Student: The target is the C-type lectin domain of human lymphocyte antigen 75: YLNNLYKIIPKTLTWHSAKRECLKSNMQLVSITDPYQQAFLSVQALLHNSSLWIGLFSQDDELNFGWSDGKRLHFSRWAETNGQLEDCVVLDTDGFWKTVDCNDNQPGAICYY

The starting antibody Fv, with heavy (HC) and light (LC) chains each numbered sequentially, is: VH: EVQLVESGGGLVQPGGSLKLSCAASGFTSSNSDVNWVRQAPGKGLEWVARIRYKASNYDTYYADSVKDRFTISRDDSKNTAYLQMNNLKTEDTAVYYCARRGPSNTPYFEYWGQGTLVTVSS VL: QTVVTQEPSLTVSPGGTVTLTCGSSTGAIEESDAVNWVQQKPGQAPRGLIGSIDYRYSGTPARFSGSLLGGKAALTLSGVQPEDEAEYYCLLKDGNLFVFGGGTKLTVL

Backbone model:
């Protein structure tokens, strides 16, 4: 989308494994930094009908979220939640960002350049 | 520094009960599972039980060999996990370790305690 | 019931390279199995070396690396040191459960 190439890895992965799979293709786990990028990727998550790992994670044990490729976190699309946050993040089929355990498996991941 | 200390081991007769504790100190996230792993004398490692954390509803899981006899629990205010062992058998004789992930979202089983010996013998 | 298989023992000379493998009875090892490697020296508690296939924990020497190789998880030691003589366990995630392999005893000549 725009000047970026995106790849969806349709494999059951942990967050750490998803990051490695992106790197095998010389890509990174996606950072979602603007609403147009978010809208495009939300449609892809819906079409794939699965939650997809993104590059957002807690950088320390105090829920200080950041992008794994070092981009600044200023745009967000967090789901409404009444529970405690977990340490890694998926883009869910409803287009919202939801926290999940980094060591649990998710059905896919989004890589980009 | 992350430290895990197991306690509560000892000698018990078959059919008896023991409760093990695993106290954690250092940078330990509340978003961390606790696992119990045992090692019978001269044998390899055997996973025993897992308890999830609050955000994962404290769900518990057990190896078939201990299901319905062992109960894992935790008290986050004390940073301590427990393993209640009932109806102990001689084959439960082992050193019992607890294991957790580390800080900064490391994968499972980075940190281990020194273990506590449970001996089940008549 | 998943059975995890490791070489019972391997021998390597100091400075050499050795690869330990970890296989599953249910099929090829995949990223979703999240294989971990644990080192245990005689008379000591286990310590984590590598998690989630290739994630090297803090304090794990750079000579240890993890990978997937030919349908198995692999732990490769390059430039083996005498202090690497230990028993090495792999474990994999089977749903919400964990399964350990039988362990590989590594002897350094």
């Amino acid at each position: 989308y725009l000047n970026n190439l995106y790849k969806i890895i349709p494999k059951t992965l942990t967050w750490h494994s998803a990051k490695r799979e992106c790197l095998k293709s010389n890509m990174q786990l996606v950072s979602i930094t603007d609403p147009y990028q978010q809208a495009f990727l939300s449609v892809q998550a819906l079409l794939h009908n699965s939650s997809l790992w993104i590059g957002l994670f807690s950088q320390d044990d105090e829920l200080n979220f950041g992008w794994s490729d070092g981009k600044r976190l200023h745009f967000s699309r967090w789901a409404e939640t009444n529970g405690q946050l977990e340490d890694c993040v998926v883009l869910d089929t409803d287009g919202f960002w939801k926290t999940v355990d980094c060591n649990d498996n998710q059905p896919g991941a989004i890589c980009y350049y | 520094e992350v430290q895990l200390v197991e306690s509560g081991g000892g000698l018990v007769q078959p059919g008896g009960s023991l409760k093990l504790s695993c106290a954690a100190s250092g940078f330990t996230s509340s978003n961390s599972d606790v696992n119990w792993v045992r090692q019978a004398p001269g044998k390899g490692l055997e996973w025993v039980a897992r308890i999830r954390y609050k955000a994962s509803n404290y769900d518990t899981y057990y190896a078939d060999s201990v299901k319905d006899r062992f109960t894992i629990s935790r008290d986050d205010s004390k940073n301590t996990a427990y393993l209640q062992m009932n109806n102990l058998k001689t084959e439960d004789t082992a050193v019992y370790y607890c294991a957790r992930r580390g800080p900064s979202n490391t994968p499972y089983f980075e940190y281990w305690g020194q273990g506590t010996l449970v001996t089940v013998s008549s | 019931q998943t059975v995890v298989t490791q070489e019972p023992s391997l021998t390597v000379s100091p400075g050499g390279t050795v690869t330990l493998t970890c296989g599953s009875s249910t099929g090829a090892i995949e990223e979703s199995d999240a294989v971990n490697w644990v080192q245990q020296k005689p008379g000591q508690a286990p310590r984590g070396l590598i998690g989630s296939i290739d994630y090297r924990y803090s304090g794990t020497p750079a000579r240890f690396s993890g990978s997937l190789l030919g349908g198995k998880a692999a732990l490769t030691l390059s430039g083996v040191q005498p202090e690497d003589e230990a028993e090495y366990y792999c474990l994999l995630k089977d749903g919400n459960l964990f399964v350990f392999g039988g362990g590989t005893k590594l002897t350094v000549l």

Tutor: All structures and binding effects here are model predictions, with no measurement behind them.

Student: What does LC K93D do?

Tutor: The lysine forms a salt bridge with target D104 and a hydrogen bond to the backbone of target N103. The swap makes no appreciable difference in silico, so the start remains our baseline. Aspartate holds no steady contact, suggesting that those bonds are dispensable.

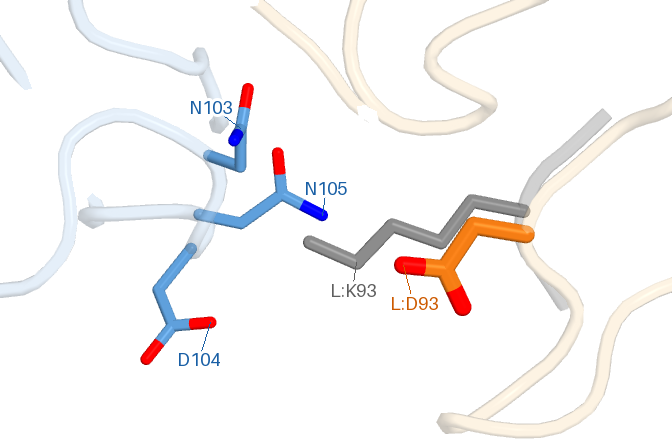
LC K93D beside target N103, D104 and N105, with the old side chain gray, the new one orange and target residues blue. Each close-up shows one of several predicted models, with close polar atoms joined by dashes; some don't hold up in repeat predictions, and the text doesn't count them.

Student: And LC S32D?

Tutor: The serine rests against target T12, and its backbone bonds to target N105. This variant slightly underperforms in silico and is dropped. Aspartate keeps both contacts, so they don't explain the dip.

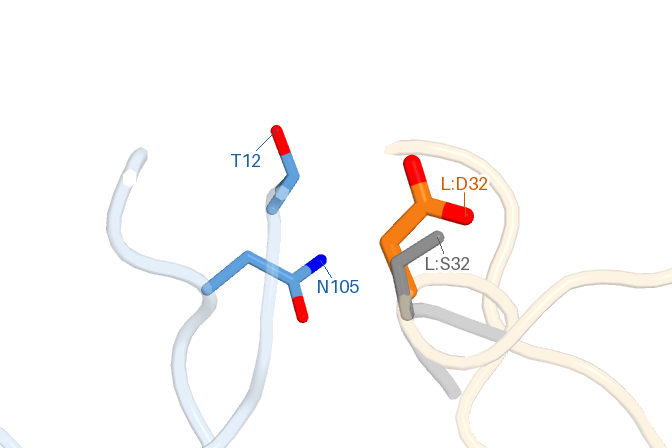
LC S32D with target T12 and N105.

Student: HC K54 lies against target Q84. What about K54T?

Tutor: It is expected to be neutral, and the baseline stays. Threonine keeps the packing and adds a hydrogen bond to target Q84, but HC S56 loses its bond to target E86, perhaps an even trade.

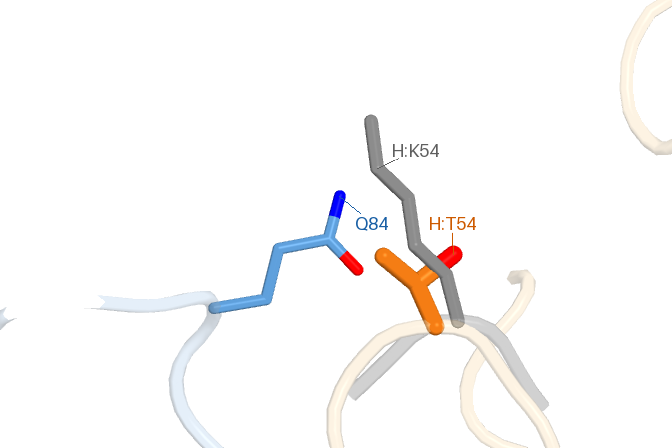
HC K54T next to target Q84.

Student: How does HC S104G, in CDR-H3, fare?

Tutor: The serine only grazes target Q59. The swap is expected to help, and this variant becomes the baseline. Glycine sits lightly along target S58 to D61 and D87, while neighboring HC N105 gains packing against target F57. Glycine's flexibility may let the loop settle more comfortably there.

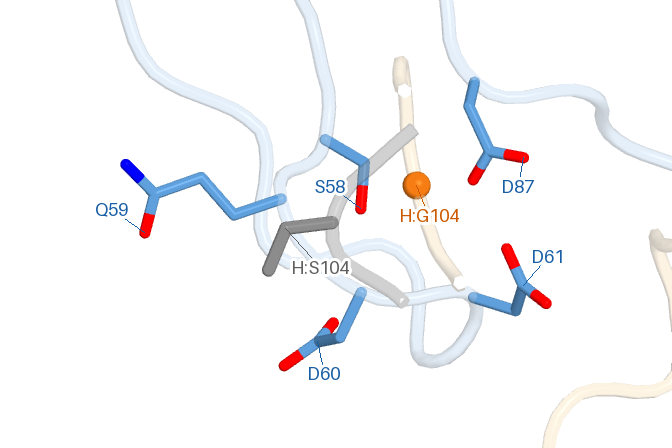
HC S104G with target S58 to D61 and D87.

Student: What if HC N31R, S56Q and T106S come together?

Tutor: In the baseline, HC N31 hydrogen-bonds to target D87 and the L85 backbone, HC S56 to target E86, and the HC T106 backbone to target N103. The trio outperforms in silico, and all three carry forward. The arginine forms a salt bridge with target D87, leans on L63 and bonds to the D61 backbone, while the other two preserve their bonds. A positive charge plausibly suits this acidic patch, but no variant isolates its contribution.

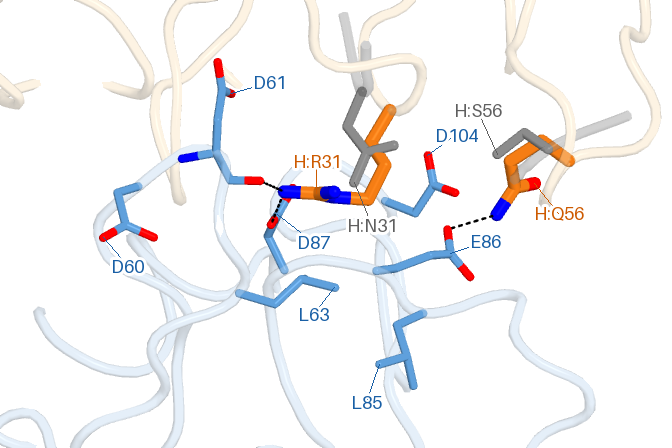
HC N31R and S56Q among target D61, L63, L85, E86 and D87.

Student: How about HC A55H and G104Q with LC A34Q?

Tutor: HC A55 touches target E86, HC G104 skims the target loop around Q59, and LC A34 just reaches target T14. The variant comes out level in silico and is not kept. Histidine shifts to target L85, the HC Q104 backbone bonds to target D61, and LC Q34 contacts target T14, N103 and N105. Gains and costs may cancel, so no single swap can be called neutral.

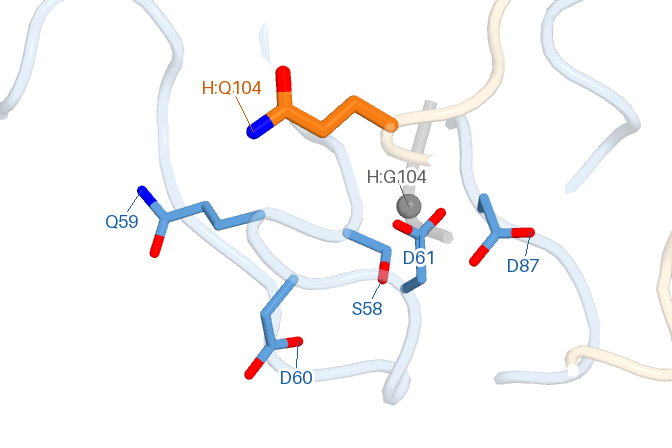
HC G104Q near target S58 to D61 and D87.

Student: And HC A55T, G104R and P107N combined?

Tutor: The alanine and glycine sit as just described, and the proline rests against target H16. This set is expected to hurt badly, so the baseline holds. Threonine bonds to target E86, the arginine backbone to target D61, and asparagine to target N103 rather than meeting H16. Replacing both a glycine and a proline may distort CDR-H3, though the blame cannot be apportioned.

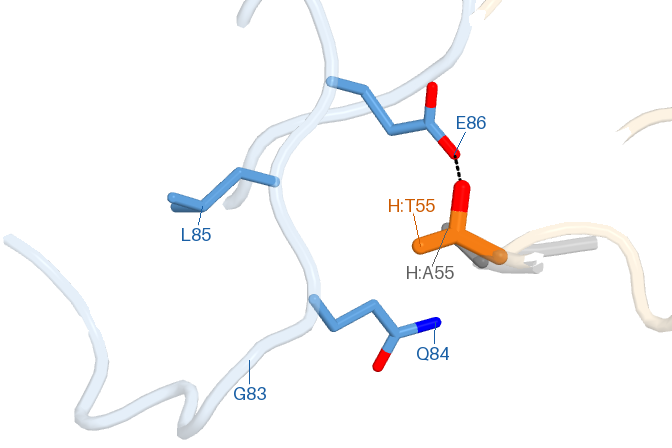
HC A55T beside target G83 to E86.

Student: HC R101 has a salt bridge with target D87. What happens with R101K?

Tutor: It outperforms in silico and becomes the baseline. Lysine only brushes target D87 and N103, but HC T28 and the HC G104 backbone gain hydrogen bonds to target D61. With HC R31 already pairing with target D87, a slimmer cation may let the surrounding loops fit better.

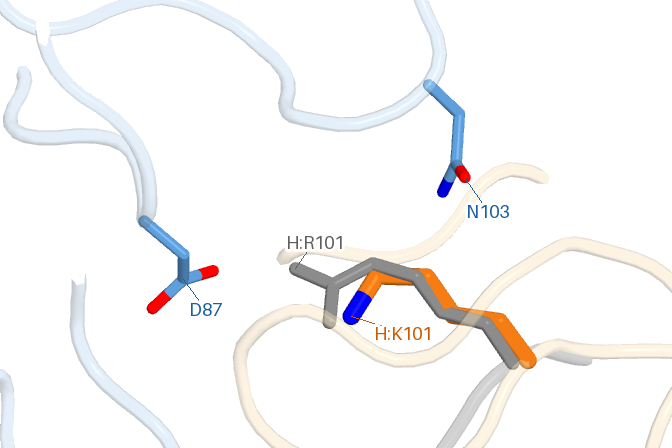
HC R101K with target D87 and N103.

Student: What does LC I53Y change?

Tutor: The isoleucine lies against target R20. The swap is expected neither to help nor to hurt, and is left out. Tyrosine touches target S17 as well as R20, but LC E31 loses its bonds to both, possibly offsetting the extra packing.

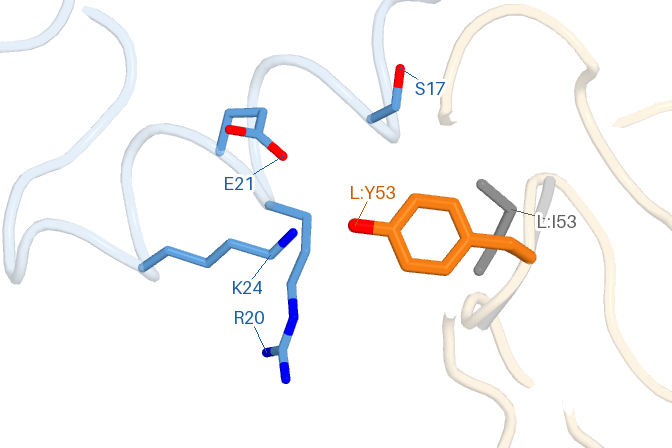
LC I53Y alongside target S17, R20, E21 and K24.

Student: And HC Y108P?

Tutor: The tyrosine presses against target N103 and bonds to its backbone. In silico the variant ties with the baseline, which stays. Proline retains the packing without the hydrogen bond, so the aromatic ring seems unnecessary.

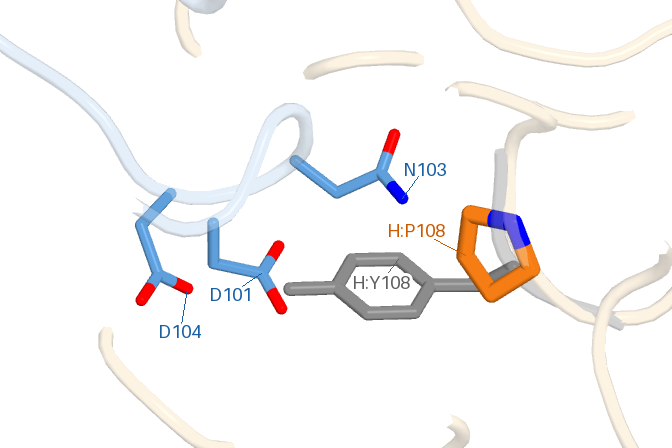
HC Y108P near target D101, N103 and D104.

Student: HC Y53 both packs against and hydrogen-bonds to target E86 and D101. How does Y53T do?

Tutor: Little change is expected, and tyrosine remains. Threonine scarcely reaches target E86, while HC R31 gains a salt bridge with target D61, which might compensate. A residue rich in contacts can still be replaceable.

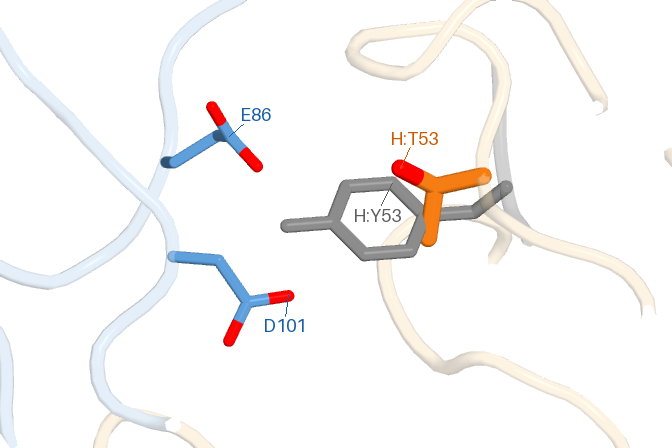
HC Y53T with target E86 and D101.

Student: What about HC P107Q alone?

Tutor: That proline sits against target H16. The swap is expected to hurt and is discarded. Glutamine hydrogen-bonds to target H16 and N103, yet this apparently cannot replace the ring's packing or its restraint on the backbone. That reading also fits the variant containing HC P107N.

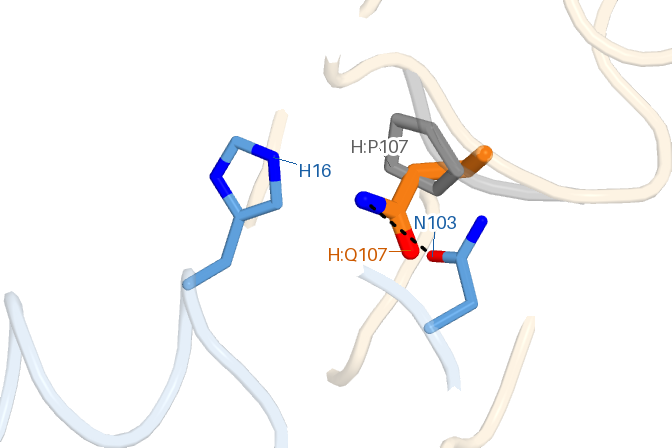
HC P107Q beside target H16 and N103.

Student: How does HC G104H compare?

Tutor: The glycine now bonds through its backbone to target D61. The variant underperforms in silico, so glycine stays. Histidine keeps that bond and lies along target S58 to D60, but HC N105 loses its backbone bond with target S58. A side chain here may nudge the loop out of position, although glutamine is tolerated alongside other swaps.

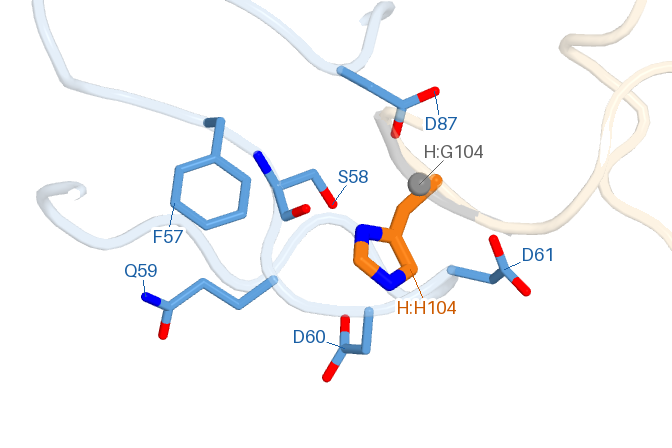
HC G104H with target F57 to D61 and D87.

Student: And HC Y53K, P103G and G104S together?

Tutor: The tyrosine engages target E86 and D101, the proline lightly touches target Q59 to D61, and the glycine bonds to target D61. The variant underperforms by a wide margin in silico and is dropped. Lysine forms salt bridges with target E86 and D101, HC G103 has no steady contact, and serine bonds to the target backbone from S58 to D60. An altered CDR-H3 shape may outweigh these new bonds, but the three effects cannot be separated.

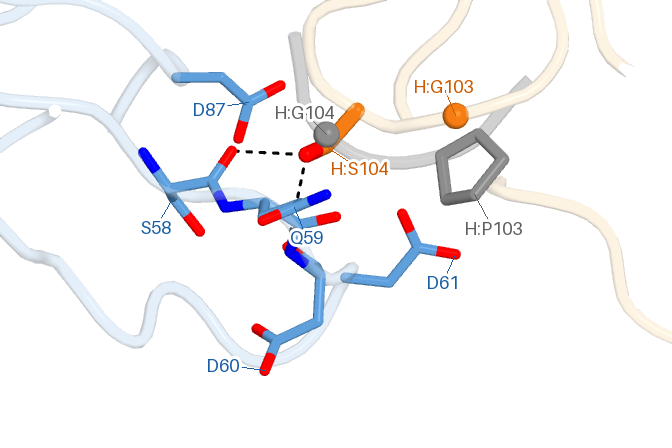
HC G104S and P103G near target S58 to D61 and D87.

Student: Which design comes out best overall?

Tutor: The one carrying HC N31R, S56Q, R101K, S104G and T106S, which far outperforms the start in silico and has a confidently predicted interface: VH: EVQLVESGGGLVQPGGSLKLSCAASGFTSSRSDVNWVRQAPGKGLEWVARIRYKAQNYDTYYADSVKDRFTISRDDSKNTAYLQMNNLKTEDTAVYYCARKGPGNSPYFEYWGQGTLVTVSS VL: QTVVTQEPSLTVSPGGTVTLTCGSSTGAIEESDAVNWVQQKPGQAPRGLIGSIDYRYSGTPARFSGSLLGGKAALTLSGVQPEDEAEYYCLLKDGNLFVFGGGTKLTVL

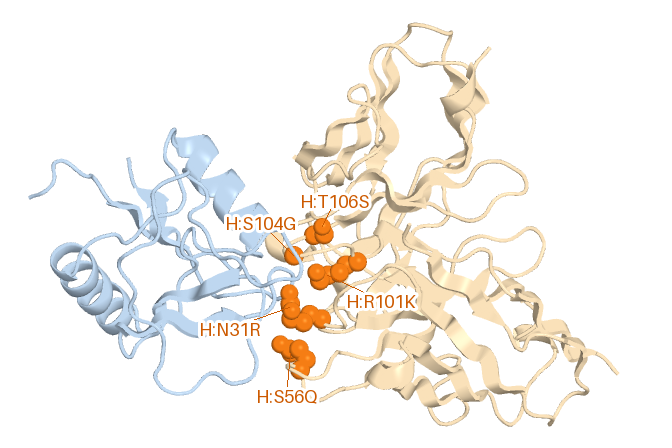
The final complex, with the target pale blue, the binder pale orange and side chains that differ from the start as orange spheres.

Student: So what does this target want from a binder?

Tutor: The predictions favor positive and hydrogen-bonding groups facing its acidic loops. HC R31 pairs with target D87, HC R52 with target D101 and D104, and HC Q56 bonds to target E86, though none is tested alone. At HC 101, lysine is preferred to arginine despite the lost salt bridge. The target helix draws the opposite charge in the model, with LC E31 and D54, both unvaried, meeting target R20, and LC E31 also reaching target K24.

In CDR-H3, the predictions favor glycine at HC 104 and proline at HC 107 against target H16, flanking HC N105 and S106, whose backbones bond to target H16, S58 and N103. HC 53, 54 and 108 and LC 53 and 93 each tolerate the single swap tried, while aspartate at LC 32 is slightly disfavored. Above all, the predictions argue against trading that CDR-H3 glycine or proline for side chains that merely add contacts.